# A nanobody against a Gleimia carbamoyl-phosphate synthase small chain

The starting design is a 120-residue nanobody (VHH): QVQLQESGGGLVQAGGSLRLSCAASGRTDDILAMAWFRQTPGKEREFVAAIFPGLDITLYADSVKGRLTISRGNAKNTVSLQMNVLKPDDTAVYYCAAKSPTADGYKSYWGQGTQVTVSS

Its target is a CPSase domain protein from Gleimia, the carbamoyl-phosphate synthase small chain or possibly one domain of it: MTNTDALLVFSNGTILRGLSWGARGVTTGSVVVDHSISGYEDALRDNANTSKIVLATSPHIGNVGARGDKPYLAAGFIVRDPAQIVSNWTAEGALEPQLEAHKVVGICGIDTRAVVRLLNANPGMKAGIFSGIALPETVRNLDRNTEIPQSIQTELVNRVVESEQN

Predicted starting complex, target first:
Amino acid sequence: MTNTDALLVFSNGTILRGLSWGARGVTTGSVVVDHSISGYEDALRDNANTSKIVLATSPHIGNVGARGDKPYLAAGFIVRDPAQIVSNWTAEGALEPQLEAHKVVGICGIDTRAVVRLLNANPGMKAGIFSGIALPETVRNLDRNTEIPQSIQTELVNRVVESEQN
Amino acid sequence: QVQLQESGGGLVQAGGSLRLSCAASGRTDDILAMAWFRQTPGKEREFVAAIFPGLDITLYADSVKGRLTISRGNAKNTVSLQMNVLKPDDTAVYYCAAKSPTADGYKSYWGQGTQVTVSS
């Protein structure tokens, strides 16, 4: 079992594997793409993004201190580069503890450019992040190269689709 | 709860090679990442390389790219740092590190370090 894995699941059936980052758990919702180099914390704090999943396209995540203790309102955070985990070894005020404190479910190691192309091709598509111990036990026990059983893929996608009907 | 032991340090001439190894023991099933850092006297620890076993993702500091390679070791819960074309500036104590998730974030673990000395 690896508590370090996460899945990014889209309502069209696409499933991408990444690393657990930030808070562990499940979040579903709309994805908002943030193209800023250093403004991703503003996107996380924006009232318009409340309960949404923010996807950051910048490779430089985690090097800017927060504007004090204003809460993050986004529910999820998708990034490409796990470099934030490395910087957290030695840095004060690292982003990840704040994500955890504000229950922002994160995933890293995602090809965010490919996700942007997918979102552009499927306007209005919803996504879900399933992180760590929130993953089904059968998924947590799979070898990295083993395909997720179709019944589990269907279950995860249905969870995301159900969020579209709220 | 994670213990790390480095090995493989020593003295080598400039242009030479060394292979460092780090073995993790204890509660190793939750290790998210393993890394190498290095430190020279009077300076802060410098990131060298990291490996994320769950996705076979590696990261490198720009100063070592193409010369140093992190990989999984032969033994379970072991990582290696292959160091090629060594320069005197690579002289440092090399520390193995591991990071495991906790309820409130991550906990970092450090080895005792192994000395690498590159003579001109």

Residues are numbered sequentially along each chain, not by an antibody scheme. All structures and effects on binding are computed with a model rather than measured.

The nanobody surrounds the target's helical Trp89 with Ala33 and Ala35 of CDR1, Ala97, Lys99 and Ser108 of CDR3, and framework residues Phe37 and Trp110. Binder Leu32, Phe47 and CDR2 cover a hydrophobic patch formed by target Leu19, on a strand, and the helical Pro82, Ala83, Ile85 and Val86. Elsewhere, binder Asp30 reaches target Asn3, and CDR3 meets target Ser20, Arg24, Glu96 and Glu100. This design is the first lead, and each variant is made from the current lead and compared with it.

1. For binding to the target, Y106F in CDR3 is predicted to be beneficial. Binder Tyr106 hydrogen-bonds to the backbone of target Ser20 and rests against Glu96. Phe106 instead lies against Ser20, and its backbone hydrogen-bonds to target Glu100. The hydroxyl appears dispensable, and removing it may let the ring and loop settle more favorably. This variant becomes the current lead.

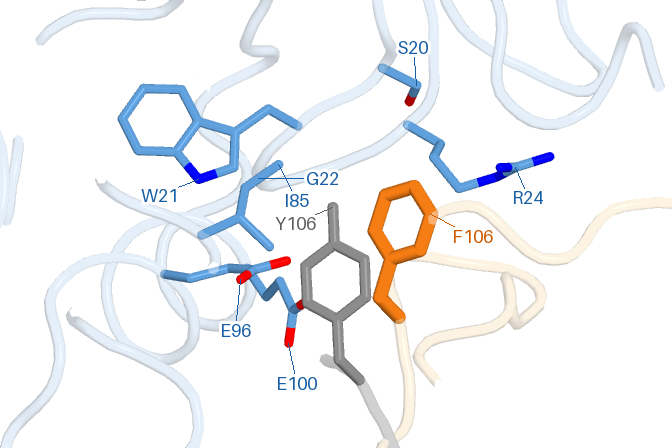
Y106F near target Ser20, Glu96 and Glu100, with the old side chain in gray, the new one in orange and target residues in blue. Here and below, any dashes link polar atoms that lie close in one sampled model; the discussion ignores those that don't recur across predictions.

2. Our model suggests that L59K in CDR2 has little effect on recognition of the target. Binder Leu59 makes a nonpolar contact with target Ala83, whereas Lys59 forms a salt bridge with target Asp81. Pairing charges means stripping water from them, so the bridge may only repay the lost contact. Leu59 stays.

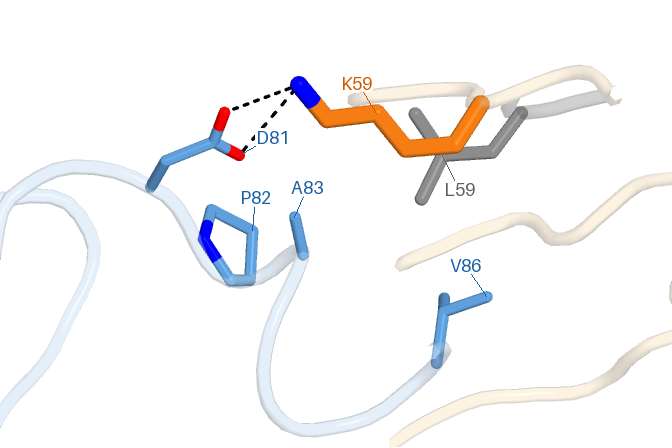
L59K beside target Asp81, Pro82, Ala83 and Val86.

3. Binding-wise, the D30E variant is predicted to be essentially unchanged. Asp30 in CDR1 touches and hydrogen-bonds to Asn3 in the target's N-terminal loop. The longer glutamate keeps the contact but loses the bond, suggesting that this bond contributes little. The current lead keeps Asp30.

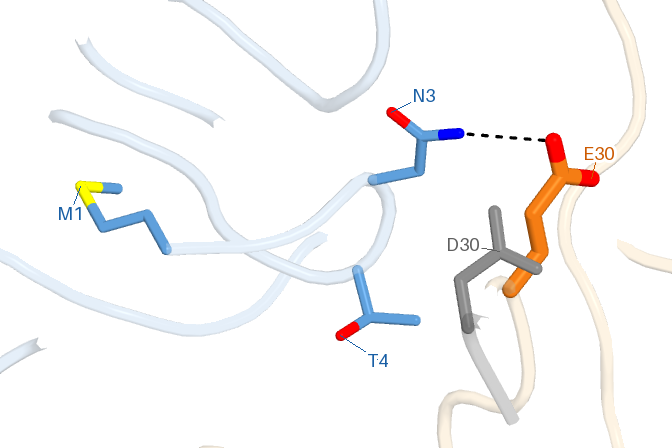
D30E beside target Met1, Asn3 and Thr4.

4. Together, L32I, A98F and S108P probably leave the binder holding the target less tightly, according to the model. In the current lead, Leu32 touches target Thr4, Leu19 and Ile85, Ala98 grazes target Trp89, and Ser108 hydrogen-bonds to that tryptophan. The variant cannot be placed reliably, so its contacts are unknown. Proline has neither serine's hydroxyl nor a backbone NH, a plausible cost, but any of these substitutions could be responsible. None is kept.

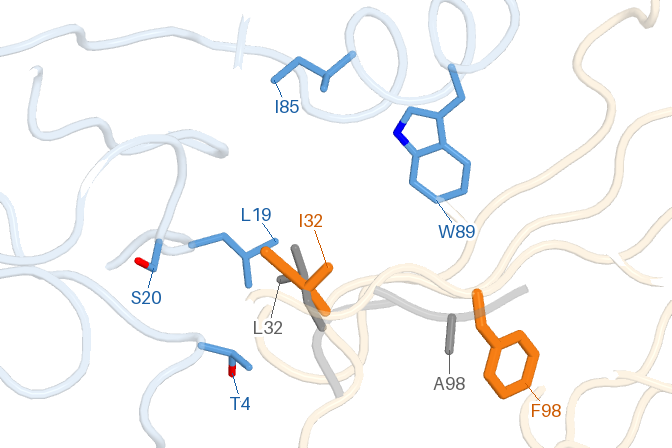
L32I and A98F with target Thr4, Leu19, Ile85 and Trp89.

5. Status of D56G, D104N and F106S: predicted affinity diminished versus the current lead. Binder Asp56 has no stable target contact, Asp104 forms a salt bridge with target Lys103, and Phe106 meets target Ser20 and Glu100. No dependable arrangement emerges for the variant. Neutralizing the aspartate at 104 or removing the ring at 106 could loosen CDR3, and the set is dropped.

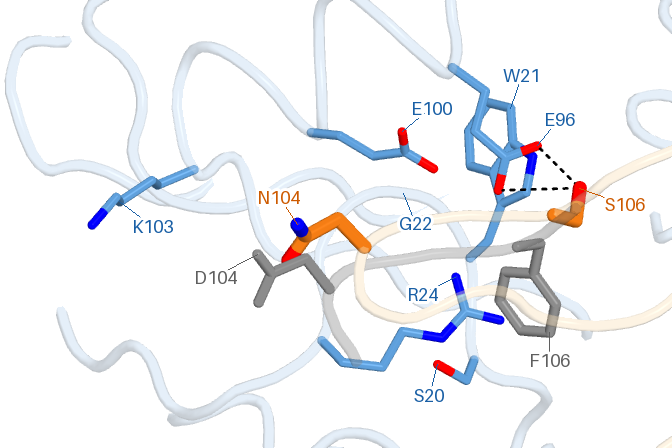
F106S and D104N with target Ser20, Glu100 and Lys103.

6. With L32R, P101A and A103E, the binder is expected to bind much more tightly. Arg32 in CDR1 retains leucine's contacts with target Thr4 and Ile85, though not Leu19, and adds a hydrogen bond to the Ser20 backbone and a salt bridge with Glu96. Arginine seems suited to this boundary, with a nonpolar stem for the hydrophobic patch and a charged tip for the polar groups beyond. In CDR3, Pro101 rests against target Arg24, which Ala101 and Glu103 only brush. Binder Lys99 gives up target Ile85 and its own bridge to Glu96 while gaining a hydrogen bond to the Trp89 backbone, and binder Asp30 fits less closely against target Asn3. The contacts point to Arg32, but its effect is not isolated. All three substitutions enter the current lead.

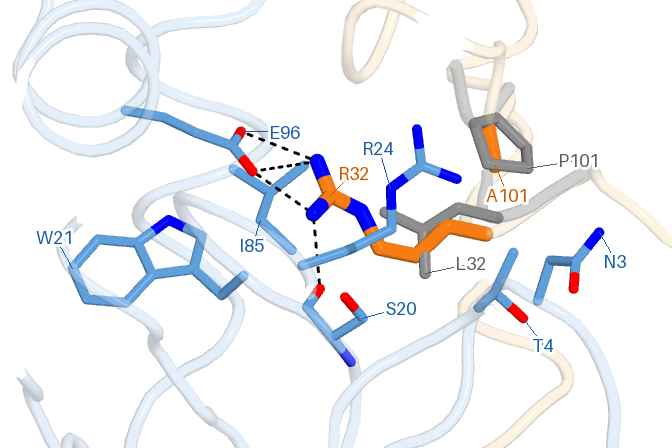
L32R and P101A with target Thr4, Ser20, Arg24, Ile85 and Glu96.

7. For binding to the target, the combination of M34L, F52Q, T102F and G105H is predicted to be very harmful. Binder Phe52 spans target Leu19, Pro82, Ile85 and Val86, and Thr102 makes a backbone hydrogen bond to target Arg24, while Met34 and Gly105 make only glancing contact. The model finds no convincing fit for the variant. Putting polar glutamine on the hydrophobic patch is one likely cost. The current lead stands.

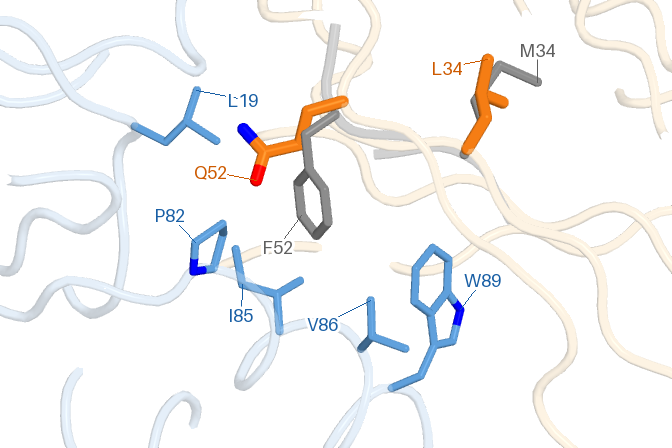
F52Q and M34L, with the variant laid onto the earlier design's pose, near target Leu19, Pro82, Ile85, Val86 and Trp89.

8. Our model suggests that A35W, I57V, E103R and F106K together greatly hinder recognition of the target. In the current lead, Ala35 sits against target Trp89, Ile57 skims Pro82, and Glu103 and Phe106 both adjoin target Arg24. The variant's placement is uncertain. Tryptophan may crowd the space that Trp89 occupies, and the new positive charges may repel Arg24. The variant is discarded.

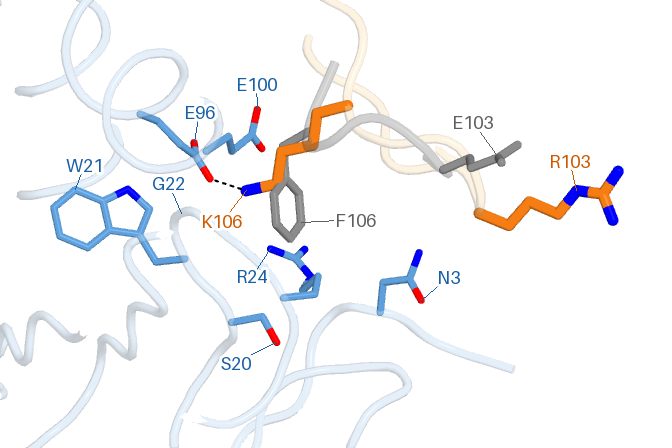
F106K and E103R with target Ser20, Arg24, Glu96 and Glu100.

9. Binding-wise, the variant carrying F52V, L55W, D104W and F106H is predicted to be severely impaired. Binder Phe52 and Leu55 share target Leu19 and Pro82, Asp104 now only grazes target Glu100, and Phe106 lies against target Ser20 and Arg24. Reshaping the CDR2 pair while making the ring at 106 more polar could disturb both areas, although there is no reliable structure to show it. Nothing is carried forward.

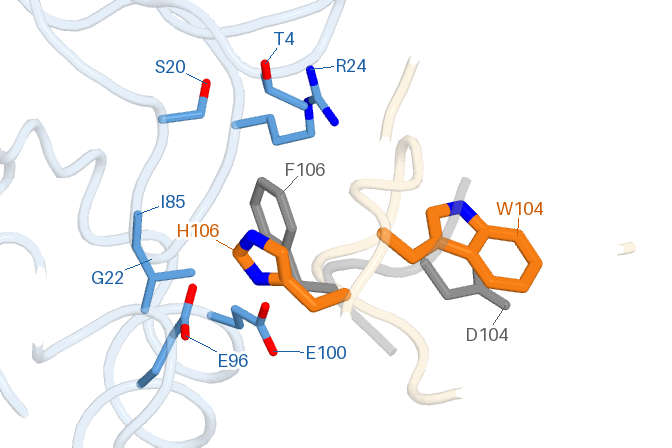
F106H and D104W with target Ser20, Arg24, Glu96 and Glu100.

10. By prediction, D30V, G54D, L55P and G105Y probably leave the binder attached far less tightly. Before the change, binder Asp30 hydrogen-bonds to target Asn3 and Leu55 covers target Leu19 and Pro82. Gly54 lightly touches target Leu19 and Arg144, as Gly105 does Arg24 and Glu100. The new contacts cannot be assigned. Replacing glycines and adding proline restricts the backbone, which may distort CDR2 and CDR3. The current lead is retained.

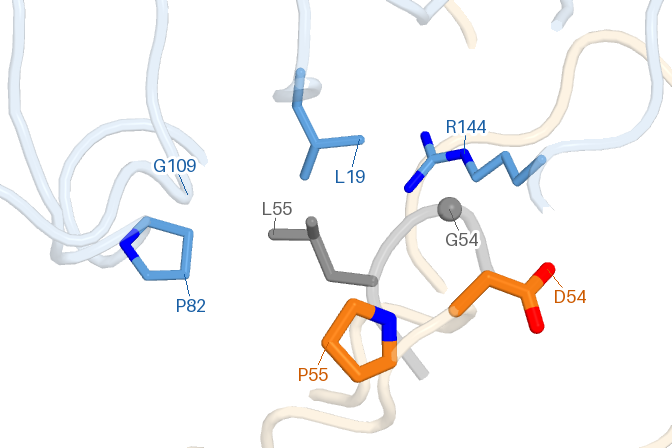
L55P and G54D with target Leu19, Pro82, Gly109 and Arg144.

11. Status of D29S, L55F and K99W: computed affinity sharply diminished versus the current lead. Binder Asp29 has a backbone hydrogen bond to target Thr2, Leu55 sits on the hydrophobic patch, and Lys99 lies along target Trp89 and bonds to its backbone. The variant has no well-defined binding position. Bulky rings may fit poorly where leucine and the flexible lysine sit. The set is not adopted.

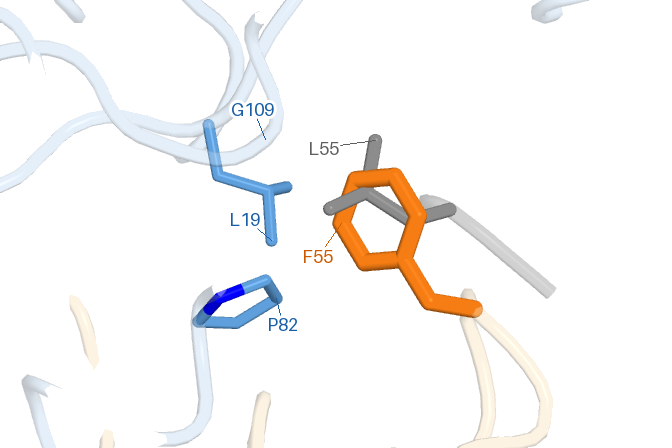
L55F with target Leu19, Pro82 and Gly109.

12. With M34I, P53S, L55I and F106L, the binder is expected to bind much less tightly. Binder Met34 and Pro53 scarcely reach target Trp89 and Arg144, respectively, whereas Leu55 rests on target Leu19 and Pro82, and Phe106 on Ser20 and Arg24. The modelled complex is too uncertain to interpret. Most of these substitutions preserve hydrophobicity, so side-chain shape or the proline's hold on CDR2 may matter. The current lead stays.

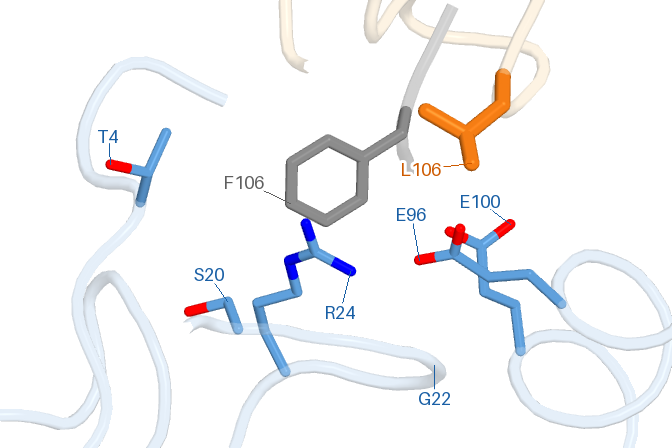
F106L with target Ser20, Arg24, Glu96 and Glu100.

13. For binding to the target, A98M is predicted to be very harmful. Ala98, at the base of CDR3, makes only marginal contact with target Trp89, and the methionine variant cannot be positioned with confidence. So slight a contact does not explain so large a loss. The variant is set aside.

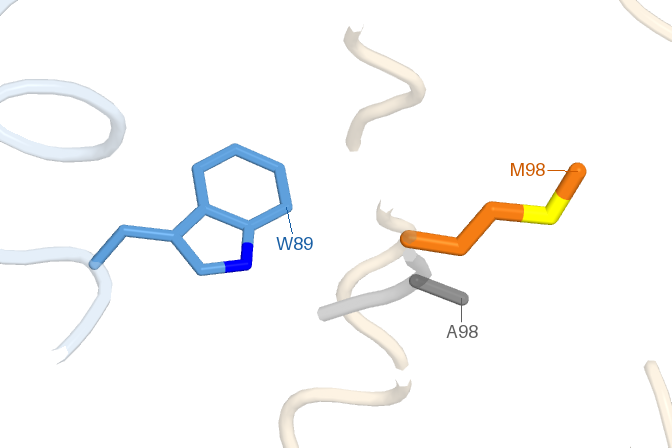
A98M beside target Trp89.

14. Our model suggests that D29S, D56G, A98M and S100A together enhance recognition of the target. Ser29 loses the backbone hydrogen bond to target Thr2, binder positions 56 and 100 have no stable target contact before or after, and Met98 grazes target Trp89 as alanine does. The gains lie elsewhere: binder Arg32 reaches target Leu19, Lys99 regains Ile85, and Gly105 makes a backbone hydrogen bond to Arg24, although Asp30 loses its bond to Asn3. This suggests an indirect adjustment of the loops. Since A98M alone is strongly unfavorable, its effect apparently depends on the accompanying substitutions. All four pass into the current lead.

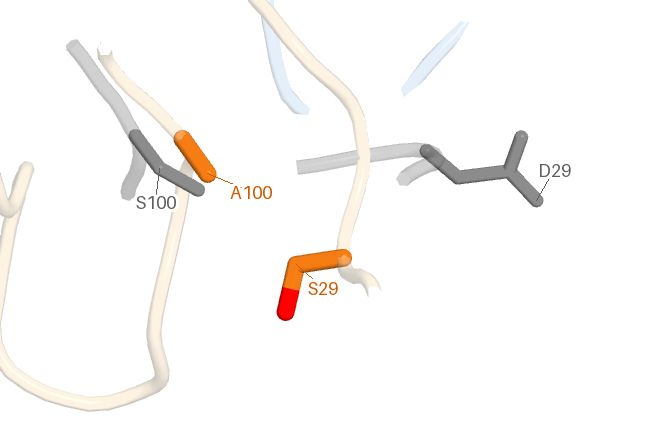
D29S and S100A, with the old binder laid onto the new pose and no target residue close enough to be drawn.

15. Binding-wise, the variant with L55V, A101L and F106W is predicted to be greatly impaired. Binder Leu55 now touches target Gly18, Leu19, Pro82 and Gly109, and the shorter valine keeps only Gly18 and Leu19. Leu101 presses against target Arg24, which alanine only brushes. Trp106 keeps target Ser20, adds Thr4 and hydrogen-bonds to Glu96, but gives up Arg24 and Glu100. Binder Thr102 and Gly105 also lose their backbone hydrogen bonds to Arg24. The new contacts apparently cannot offset these losses in CDR2 and CDR3, and the variant is dropped.

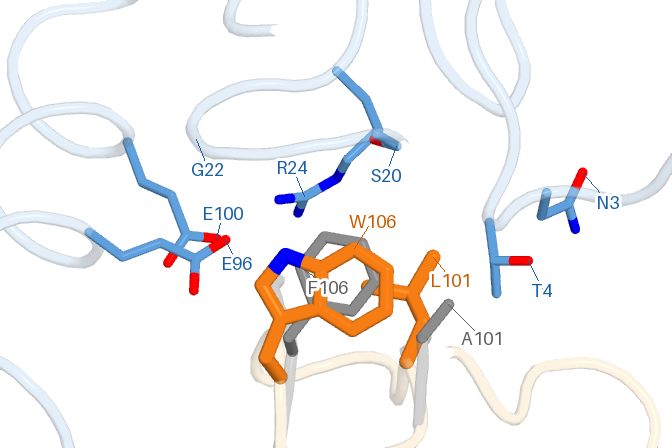
F106W and A101L with target Thr4, Ser20, Arg24, Glu96 and Glu100.

16. In the model, R32T, F52V, A97G and A101V probably leave the binder gripping the target far less tightly. In the current lead, Arg32 links the hydrophobic patch to target Ser20 and Glu96, Phe52 covers that patch, Ala97 adjoins target Trp89, and Ala101 skims target Asn3, Thr4 and Arg24. No trustworthy complex results. Threonine lacks arginine's reach and charge, and the smaller residues at 52 and 97 offer less nonpolar surface, so several losses may combine. None is kept.

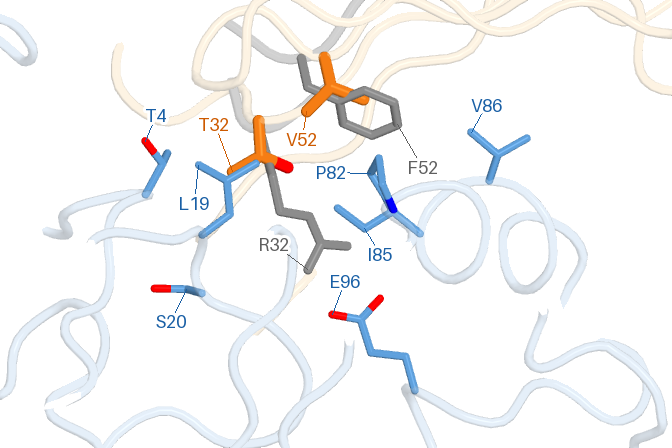
R32T and F52V with target Leu19, Ser20, Pro82, Ile85, Val86 and Glu96.

The best design overall is variant 14, which is predicted to bind far better than the start, with moderate confidence in its modelled interface. It carries D29S, L32R, D56G, A98M, S100A, P101A, A103E and Y106F.

Final sequence: QVQLQESGGGLVQAGGSLRLSCAASGRTSDIRAMAWFRQTPGKEREFVAAIFPGLGITLYADSVKGRLTISRGNAKNTVSLQMNVLKPDDTAVYYCAMKAATEDGFKSYWGQGTQVTVSS

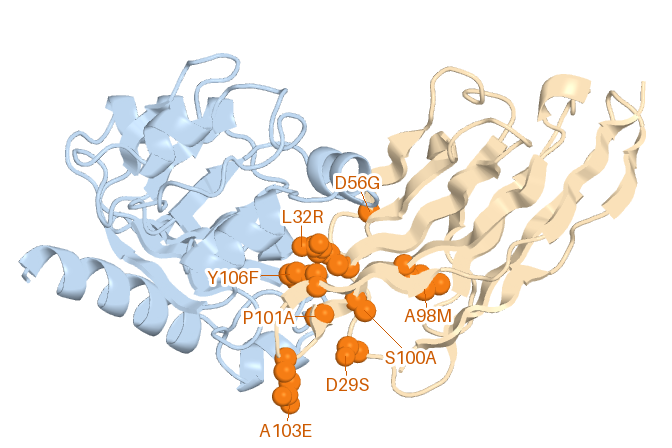
The whole final complex, with the target in pale blue, the binder in pale orange and side chains that differ from the start as orange spheres.

Against this target, the predictions favor a binder that encloses Trp89 and covers the neighboring hydrophobic patch. The enclosure uses small alanines at binder positions 33, 35 and 97, aromatic Phe37 and Trp110, and the long chain of Lys99. The patch takes nonpolar side chains, chiefly binder Phe52 and Leu55, supported by Phe47 and Leu59. At its edge, the favored designs have Arg32 reaching target Ser20 and Glu96. In CDR3, phenylalanine is preferred to tyrosine at 106, and the best design has backbone hydrogen bonds from Thr102 and Gly105 to target Arg24 and from Phe106 to target Glu100. Glutamate at binder position 30 and lysine at 59 are tolerated without gain.

The predictions disfavor variants that put bulky rings at binder positions 35 or 99, shorten Arg32, make position 52 smaller or polar, or replace Leu55 or Phe106. These warnings come mostly from combined substitutions, so each position's share is uncertain. Methionine at 98 is disfavored alone yet present in the best design, so even a residue with little target contact is best judged together with the changes around it.